Minibinder variants against an HNH nuclease domain-containing protein from Vibrio parahaemolyticus

Target sequence: MRWEHNKAHSYRLAKNIIKKTGQCRPKNVAAHHIVSWKDIRAAKSRMRLSAFRIDIDSAENGVFLPRWNKHVPHSQMVQAYSHSCIHTSFYYLNVEHLLENTIAQDADREDIVEVLEDIGDDLKMGIFPITRKIRANEIAV

Starting binder: SMDEEREGDVKHWVAQQLVGVNLSSEQRRRLRGIVADYLEIARNPKLRDAAFDKMRDEVEALIAEARRQQ

Structure prediction before any mutation:
């Protein structure tokens, strides 16, 4: 039952985030798995978390994001991407790349946790790469 | 709005500077601070161009620092 599995993972992630922060779930958010529990594009990243004994539903692999574009800008995370816009091939590749680079530098578990937290913070700031590169001359003044 | 579009374009530019660069956690915190400062100052249209130039220079310097350390 895929629908029931989706709810279970999202529910466990949200519960773990709330437990870690000690704060109520914000209004109009989704619990985002930094490394996806299901997407085939995250398969290598999942294996890497498992190798470091990081549970896919742990708070360290999670961040609350505004659920839909209509919730952006969100009052508690004014710069965050919406959860609905971040599931791009570039997102999955950039997460995989950061994990690979960290592991290549003789990482321990806490180094992997730190990378996940940095990705979550960059998503909340709206600066984690999720689209193709744009050049500075394409920015409206 | 036009302000939201401009902020989105700037944030996208910043995000693309991160591709293929190994920033430390401290450097990532500095980067987020640089962007937050820009976004606050750029709310004033009179200061926006100068704030962007400053932000661009600081981001590029941070990226260069990170590349030297790899």
């Amino acid at each position: 039952m895929r629908w029931e599995h989706n709810k279970a993972h999202s529910y466990r992630l949200a519960k773990n985030i709330i437990k870690k922060t000690g704060q109520c779930r914000p209004k109009n958010v989704a619990a985002h798995h930094i490394v996806s529990w299901k997407d085939i594009r995250a398969a290598k990243s999942r294996m890497r978390l498992s190798a470091f004994r990081i549970d896919i539903d742990s708070a360290e692999n999670g961040v609350f994001l505004p659920r839909w574009n209509k919730h952006v800008p969100h009052s508690q995370m004014v710069q965050a991407y919406s959860h609905s816009c971040i599931h791009t091939s570039f997102y999955y590749l950039n997460v995989e790349h950061l994990l690979e680079n960290t592991i290549a530098q003789d990482a321990d578990r806490e180094d992997i946790v730190e990378v996940l937290e940095d990705i979550g913070d960059d998503l909340k700031m709206g600066i984690f790469p999720i689209t193709r590169k744009i050049r500075a001359n394409e920015i409206a003044v | 709005s036009m302000d939201e579009e401009r902020e989105g374009d700037v944030k996208h530019w910043v995000a693309q500077q991160l591709v293929g660069v190994n920033l430390s956690s401290e450097q990532r915190r500095r980067l987020r601070g640089i962007v937050a400062d820009y976004l606050e100052i750029a709310r004033n249209p009179k200061l926006r161009d100068a704030a962007f130039d400053k932000m661009r220079d600081e981001v590029e310097a941070l990226i260069a620092e990170a590349r030297r350390q790899q």

All structures and binding effects here are computed by a model, not measured.

The first variant makes the mutation Lys11→Ala in helix 1 of the binder, and the modelled interface deteriorates sharply. Lys11 hydrogen-bonds to target Gln79, including its backbone, and lies against target Gly126 and Ile127. Alanine has neither the reach nor the amino group for this, which probably explains why the model cannot place the variant reliably. The starting design remains the incumbent.

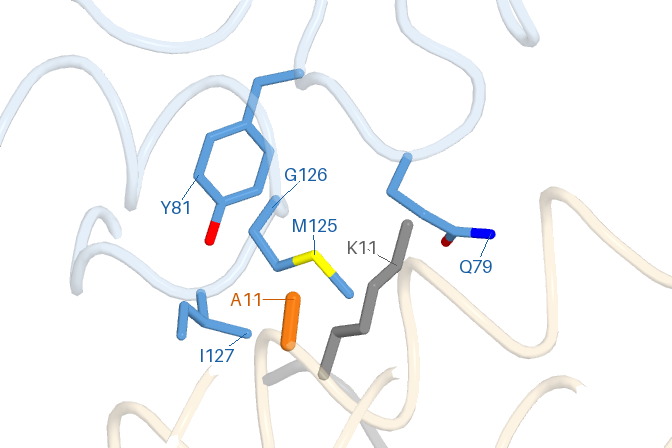
Lys11→Ala overlaid on the earlier pose near target Gln79, Gly126 and Ile127, with the old side chain gray, the new one orange and target residues blue. In every panel, a dashed line is a polar contact in that particular model; the description keeps to bonds found in a majority of the models.

Arg6→Glu, also in helix 1, ranks far lower. Arg6 only grazes target Ala140 and Val141, yet the variant has no dependable pose. The charge reversal may matter, but such faint contacts do not explain the loss.

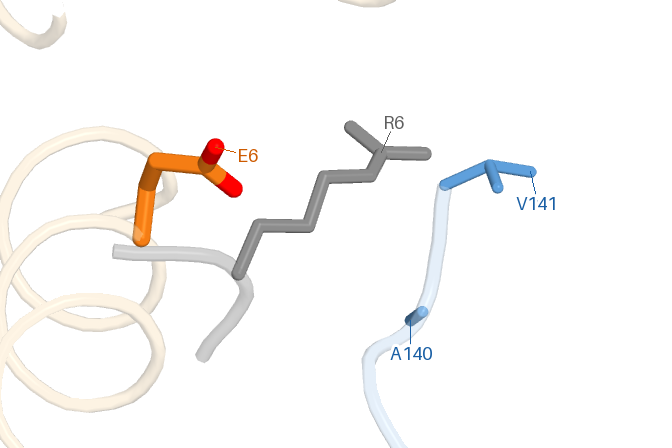
Arg6→Glu overlaid on the earlier pose, beside target Ala140 and Val141.

Arg28→Gln + Phe52→Val is greatly inferior by the score. In helix 2, Arg28 forms a salt bridge with target Asp122 and rests against Leu98 and Asp118, while Phe52 in helix 3 just brushes target Ile139. The variant's placement is uncertain. Losing a positive charge beside two aspartates is a plausible cause, but the mutations are not tested separately.

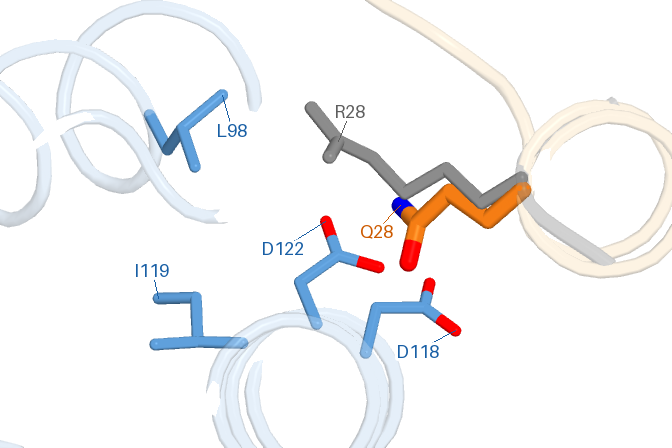
Arg28→Gln overlaid on the earlier pose, with target Leu98, Asp118 and Asp122.

With Gln16→Asn in helix 1, the modelled interface improves. Glutamine hydrogen-bonds to the backbone of target Thr131 and Lys133 and leans on Arg132 and Lys133. Asparagine, one methylene shorter, keeps the Lys133 contact and bonds to the backbone of Ile134 instead. Binder Glu5 and Arg6 now meet target Ala140, and binder Asp9 meets target Ile134, so the shorter amide may let the helix settle closer to this loop. This variant becomes the incumbent.

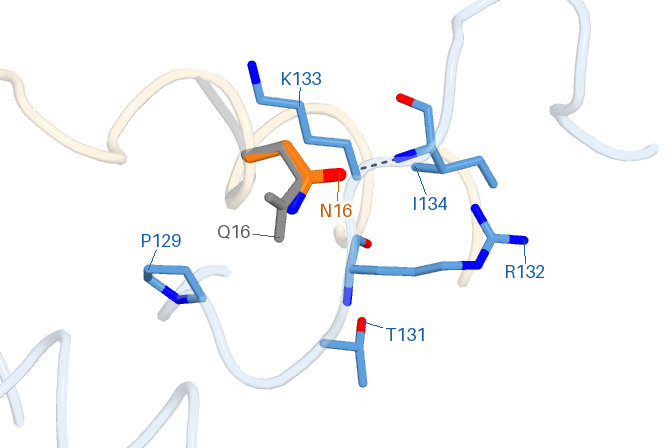
Gln16→Asn beside target Thr131, Arg132, Lys133 and Ile134.

Arg32→Leu + Phe52→Leu ranks far below the incumbent. Arg32, in helix 2, makes salt bridges with target Asp118, Asp121 and Asp122 and lies along Met125, while Phe52 rests on target Ile139. No trustworthy pose emerges. Leucine cannot pair with the acidic cluster, although the change at 52 may also contribute.

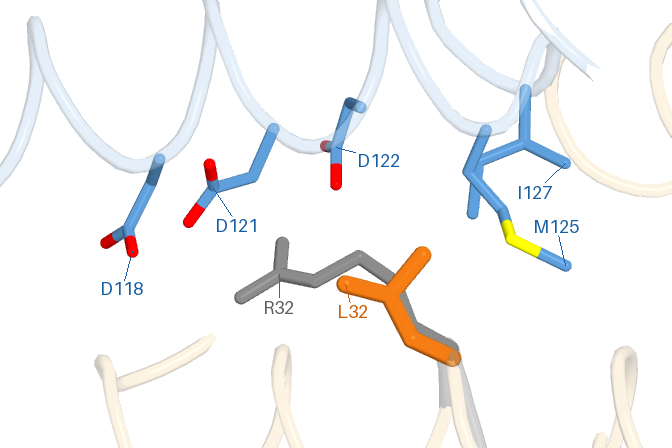
Arg32→Leu overlaid on the earlier pose, facing target Asp118, Asp121, Asp122 and Met125.

Lys11→Ala is tried again, now alongside the inherited Asn16, and is much inferior by the score. The model again fails to settle on a pose. The gain from Asn16 apparently cannot replace the lysine's bonds to target Gln79.

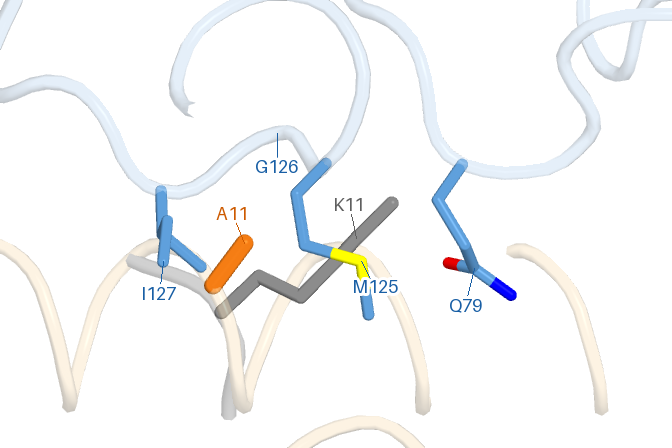
Lys11→Ala overlaid on the earlier pose, with target Gln79, Gly126 and Ile127.

Arg32→Val causes a steep deterioration of the modelled interface. Short, uncharged valine offers nothing to the three target aspartates, and the variant cannot be placed with confidence. Replacing this arginine is thus enough for a large loss even with Phe52 intact.

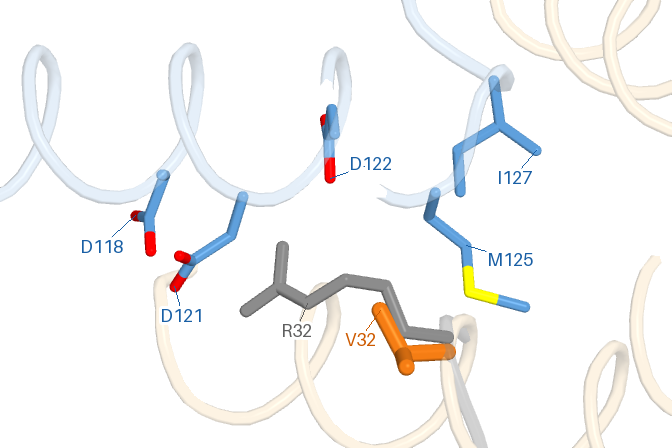
Arg32→Val overlaid on the earlier pose, near target Asp118, Asp121, Asp122 and Met125.

Asp9→His + Val19→Met ranks lower. Asp9, in helix 1, touches target Ile134 and Ile139 and hydrogen-bonds to the backbone of Ala140, whereas histidine keeps only Ile139. In the loop after that helix, Met19 retains valine's contact with target Pro129 and adds Phe90. Binder Glu4 and Ser25 gain interactions with target Pro73 and Glu114, respectively. However, binder Glu5 leaves target Ala140, and binder His12 loses its bonds to target Thr131 and the Arg132 backbone. The looser hold on the target's final loop may outweigh the gains, though neither mutation can be blamed alone.

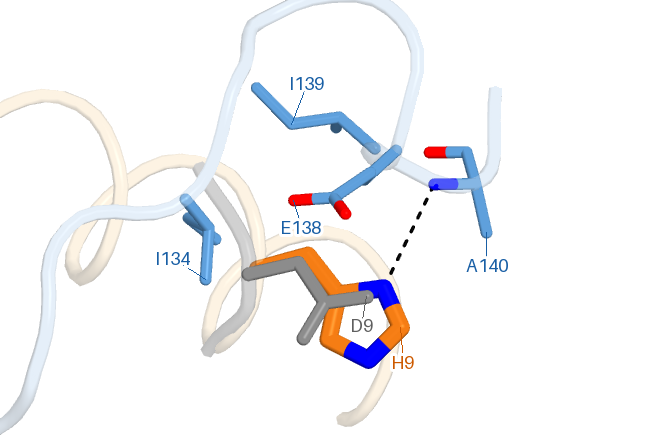
Asp9→His beside target Ile134, Ile139 and Ala140.

For Asn16→Gln + Arg32→Tyr, the modelled interface deteriorates greatly, and no reliable pose is found. The first mutation undoes the earlier gain. The second puts a neutral aromatic ring where arginine made three salt bridges. The effects are not separated, but the result fits the idea that position 32 needs charge more than bulk.

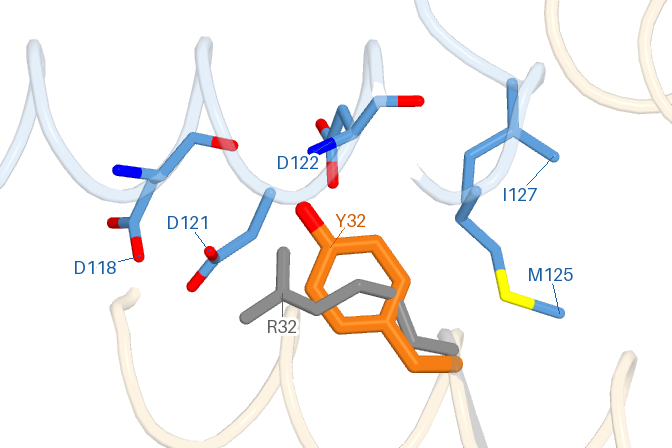
Arg32→Tyr overlaid on the earlier pose, with target Asp118, Asp121, Asp122 and Met125.

Ser25→Asn, in helix 2, is far inferior by the score. Serine touches target Glu114 and hydrogen-bonds to Asp118. Asparagine keeps the contact but loses the bond. Its amide may be poorly oriented for the aspartate, although one missing bond hardly accounts for so large a drop.

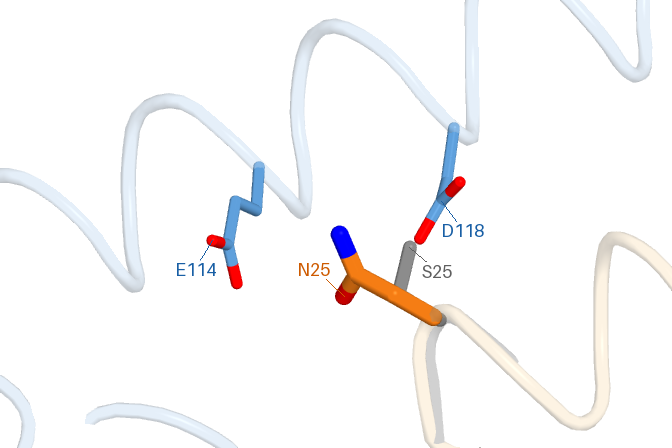
Ser25→Asn next to target Glu114 and Asp118.

Val14→Ala in helix 1 leaves the ranking essentially unchanged. Valine sits against target Ile127, which alanine scarcely reaches. Binder Arg32 gains contact with that isoleucine while giving up its salt bridge to target Asp118. Valine's extra bulk seems dispensable, but with no gain the incumbent keeps Val14.

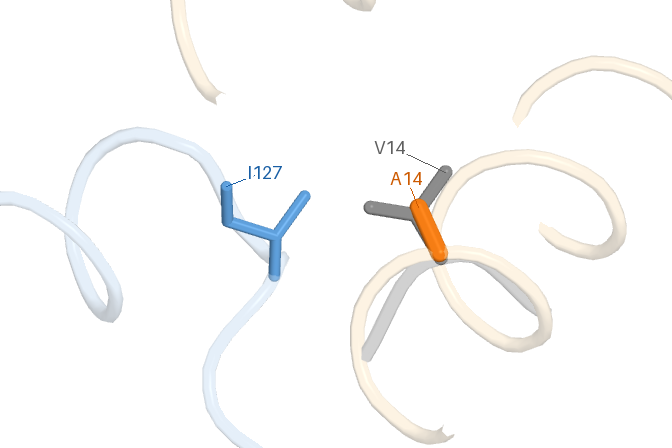
Val14→Ala beside target Ile127.

Arg6→Glu + Asp9→Glu ranks much lower. In the incumbent, both residues meet target Ala140, Asp9 through a backbone hydrogen bond, and Asp9 also touches target Ile134 and Ile139. The variant has no dependable placement. Arg6→Glu alone was very costly in the starting design, so little can be concluded about lengthening the acid at 9.

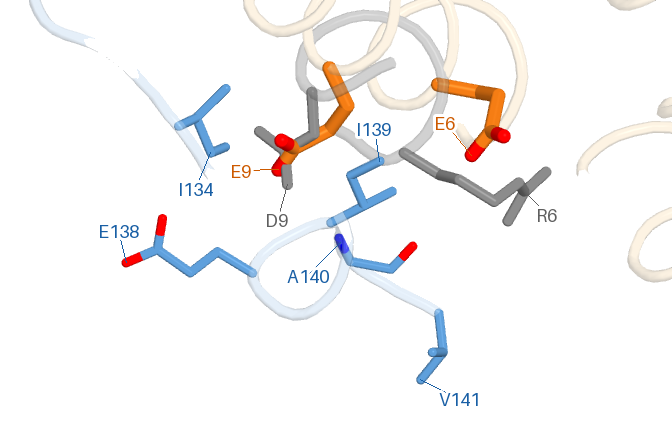
Arg6→Glu + Asp9→Glu overlaid on the earlier pose, near target Ile134, Ile139, Ala140 and Val141.

With His12→Pro, the modelled interface deteriorates severely. Histidine hydrogen-bonds to target Thr131 and the Arg132 backbone and lies against Ile134, while proline holds no consistent contact. The pose shifts, binder Glu5 and Arg6 lose target Ala140, and binder Asp9 loses target Ile134. Proline lacks a backbone NH and probably distorts helix 1, besides removing the histidine's bonds.

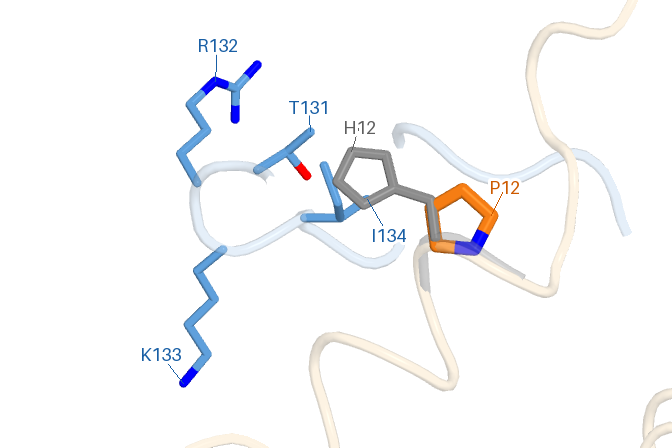
His12→Pro with target Thr131, Arg132, Lys133 and Ile134.

Leu18→His, at the end of helix 1, is superior by the score. Leucine makes only glancing contact with target Asp122 and Ile127. Histidine hydrogen-bonds to the Ile127 backbone and rests against Pro129, and binder Val35 also gains contact with target Ile127. A polar ring seems to suit this loop because it can both bond to the main chain and cover a proline. His18 joins Asn16 in the new incumbent.

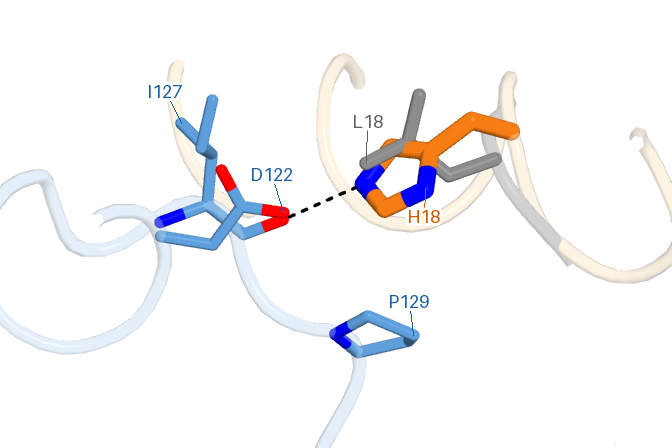
Leu18→His among target Asp122, Ile127 and Pro129.

Glu4→Gln + Ser25→His ranks higher. Position 4, in helix 1, only skims target Pro73 before and after. Unlike the earlier asparagine, His25 preserves the hydrogen bond to target Asp118, and it lies against both Asp118 and Glu114. Binder Phe52 gains target Val141, while binder Glu5, Asp9 and Val10 lose contacts with target Ala140, Ile134 and Ile139, respectively. The contacts point toward His25, but removing the charge at 4 could also help. Both mutations pass into the incumbent.

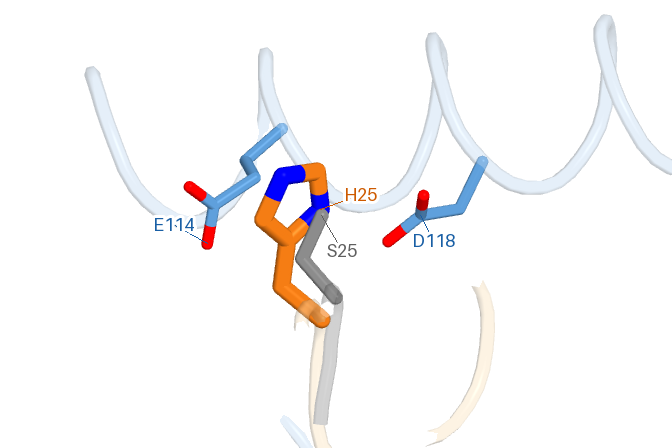
Ser25→His beside target Glu114 and Asp118.

Leu39→Tyr, in helix 2, is inferior by the score. Tyrosine keeps leucine's contact with target Gln79 and adds Met125, including a backbone hydrogen bond. Binder Glu5, Arg6 and Asp9 also gain interactions with the target's final loop. Against that, binder Lys11 loses target Ile127, binder Asn16 loses the bond it has in the incumbent to the target Lys133 backbone, and binder Val19 loses target Phe90. The larger ring may nudge the binder away from more valuable contacts.

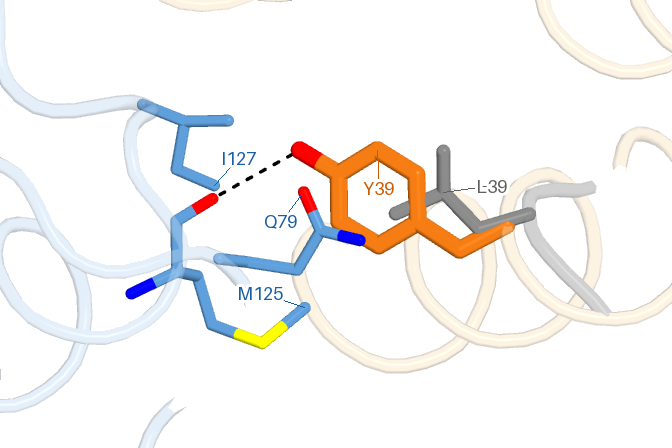
Leu39→Tyr near target Gln79, Met125 and Ile127.

Lys11→Glu ranks far lower than the incumbent. The binder adopts a different pose, in which glutamate has no persistent target contact. A carboxylate cannot donate hydrogen bonds as lysine's amino group does, so, as with alanine, losing the link to target Gln79 is a likely cause.

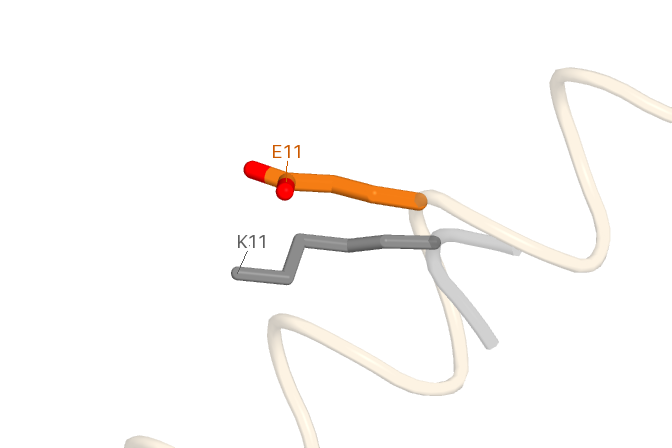
Lys11→Glu with the old binder overlaid on the new pose, and no target residue near enough to draw.

The best design overall carries Glu4→Gln + Gln16→Asn + Leu18→His + Ser25→His. It ranks far above the start, and its interface is predicted with confidence.

Final binder: SMDQEREGDVKHWVANQHVGVNLSHEQRRRLRGIVADYLEIARNPKLRDAAFDKMRDEVEALIAEARRQQ

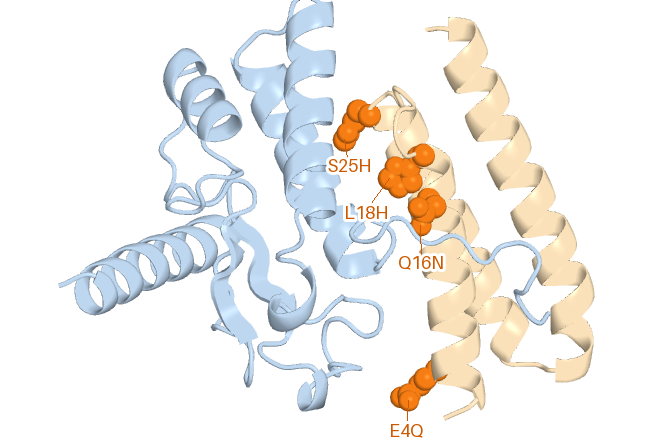
The final complex, with the target pale blue, the binder pale orange and side chains that differ from the start as orange spheres.

The predictions favor a binder whose helix 2 meets the target's acidic patch with positive charge and hydrogen bonding. That means arginine at 32 for target Asp118, Asp121 and Asp122, probably arginine at 28 for Asp122, and histidine or serine at 25 for Asp118. Along helix 1 they favor polar side chains that reach the target's loops: lysine at 11 for Gln79, histidine at 12 for Thr131, a short amide at 16 for the backbone near Lys133, and histidine at 18 for the Ile127 backbone and Pro129.

Binder Trp13, Ala15, Val19, Leu31, Val35 and Phe52 supply nonpolar contacts around target Ile127, Pro129 and Ile139, though none was varied alone, and position 14 tolerates alanine. The modelled results argue against uncharged residues at 32, alanine or glutamate at 11, glutamate at 6, proline at 12, asparagine at 25 and tyrosine at 39.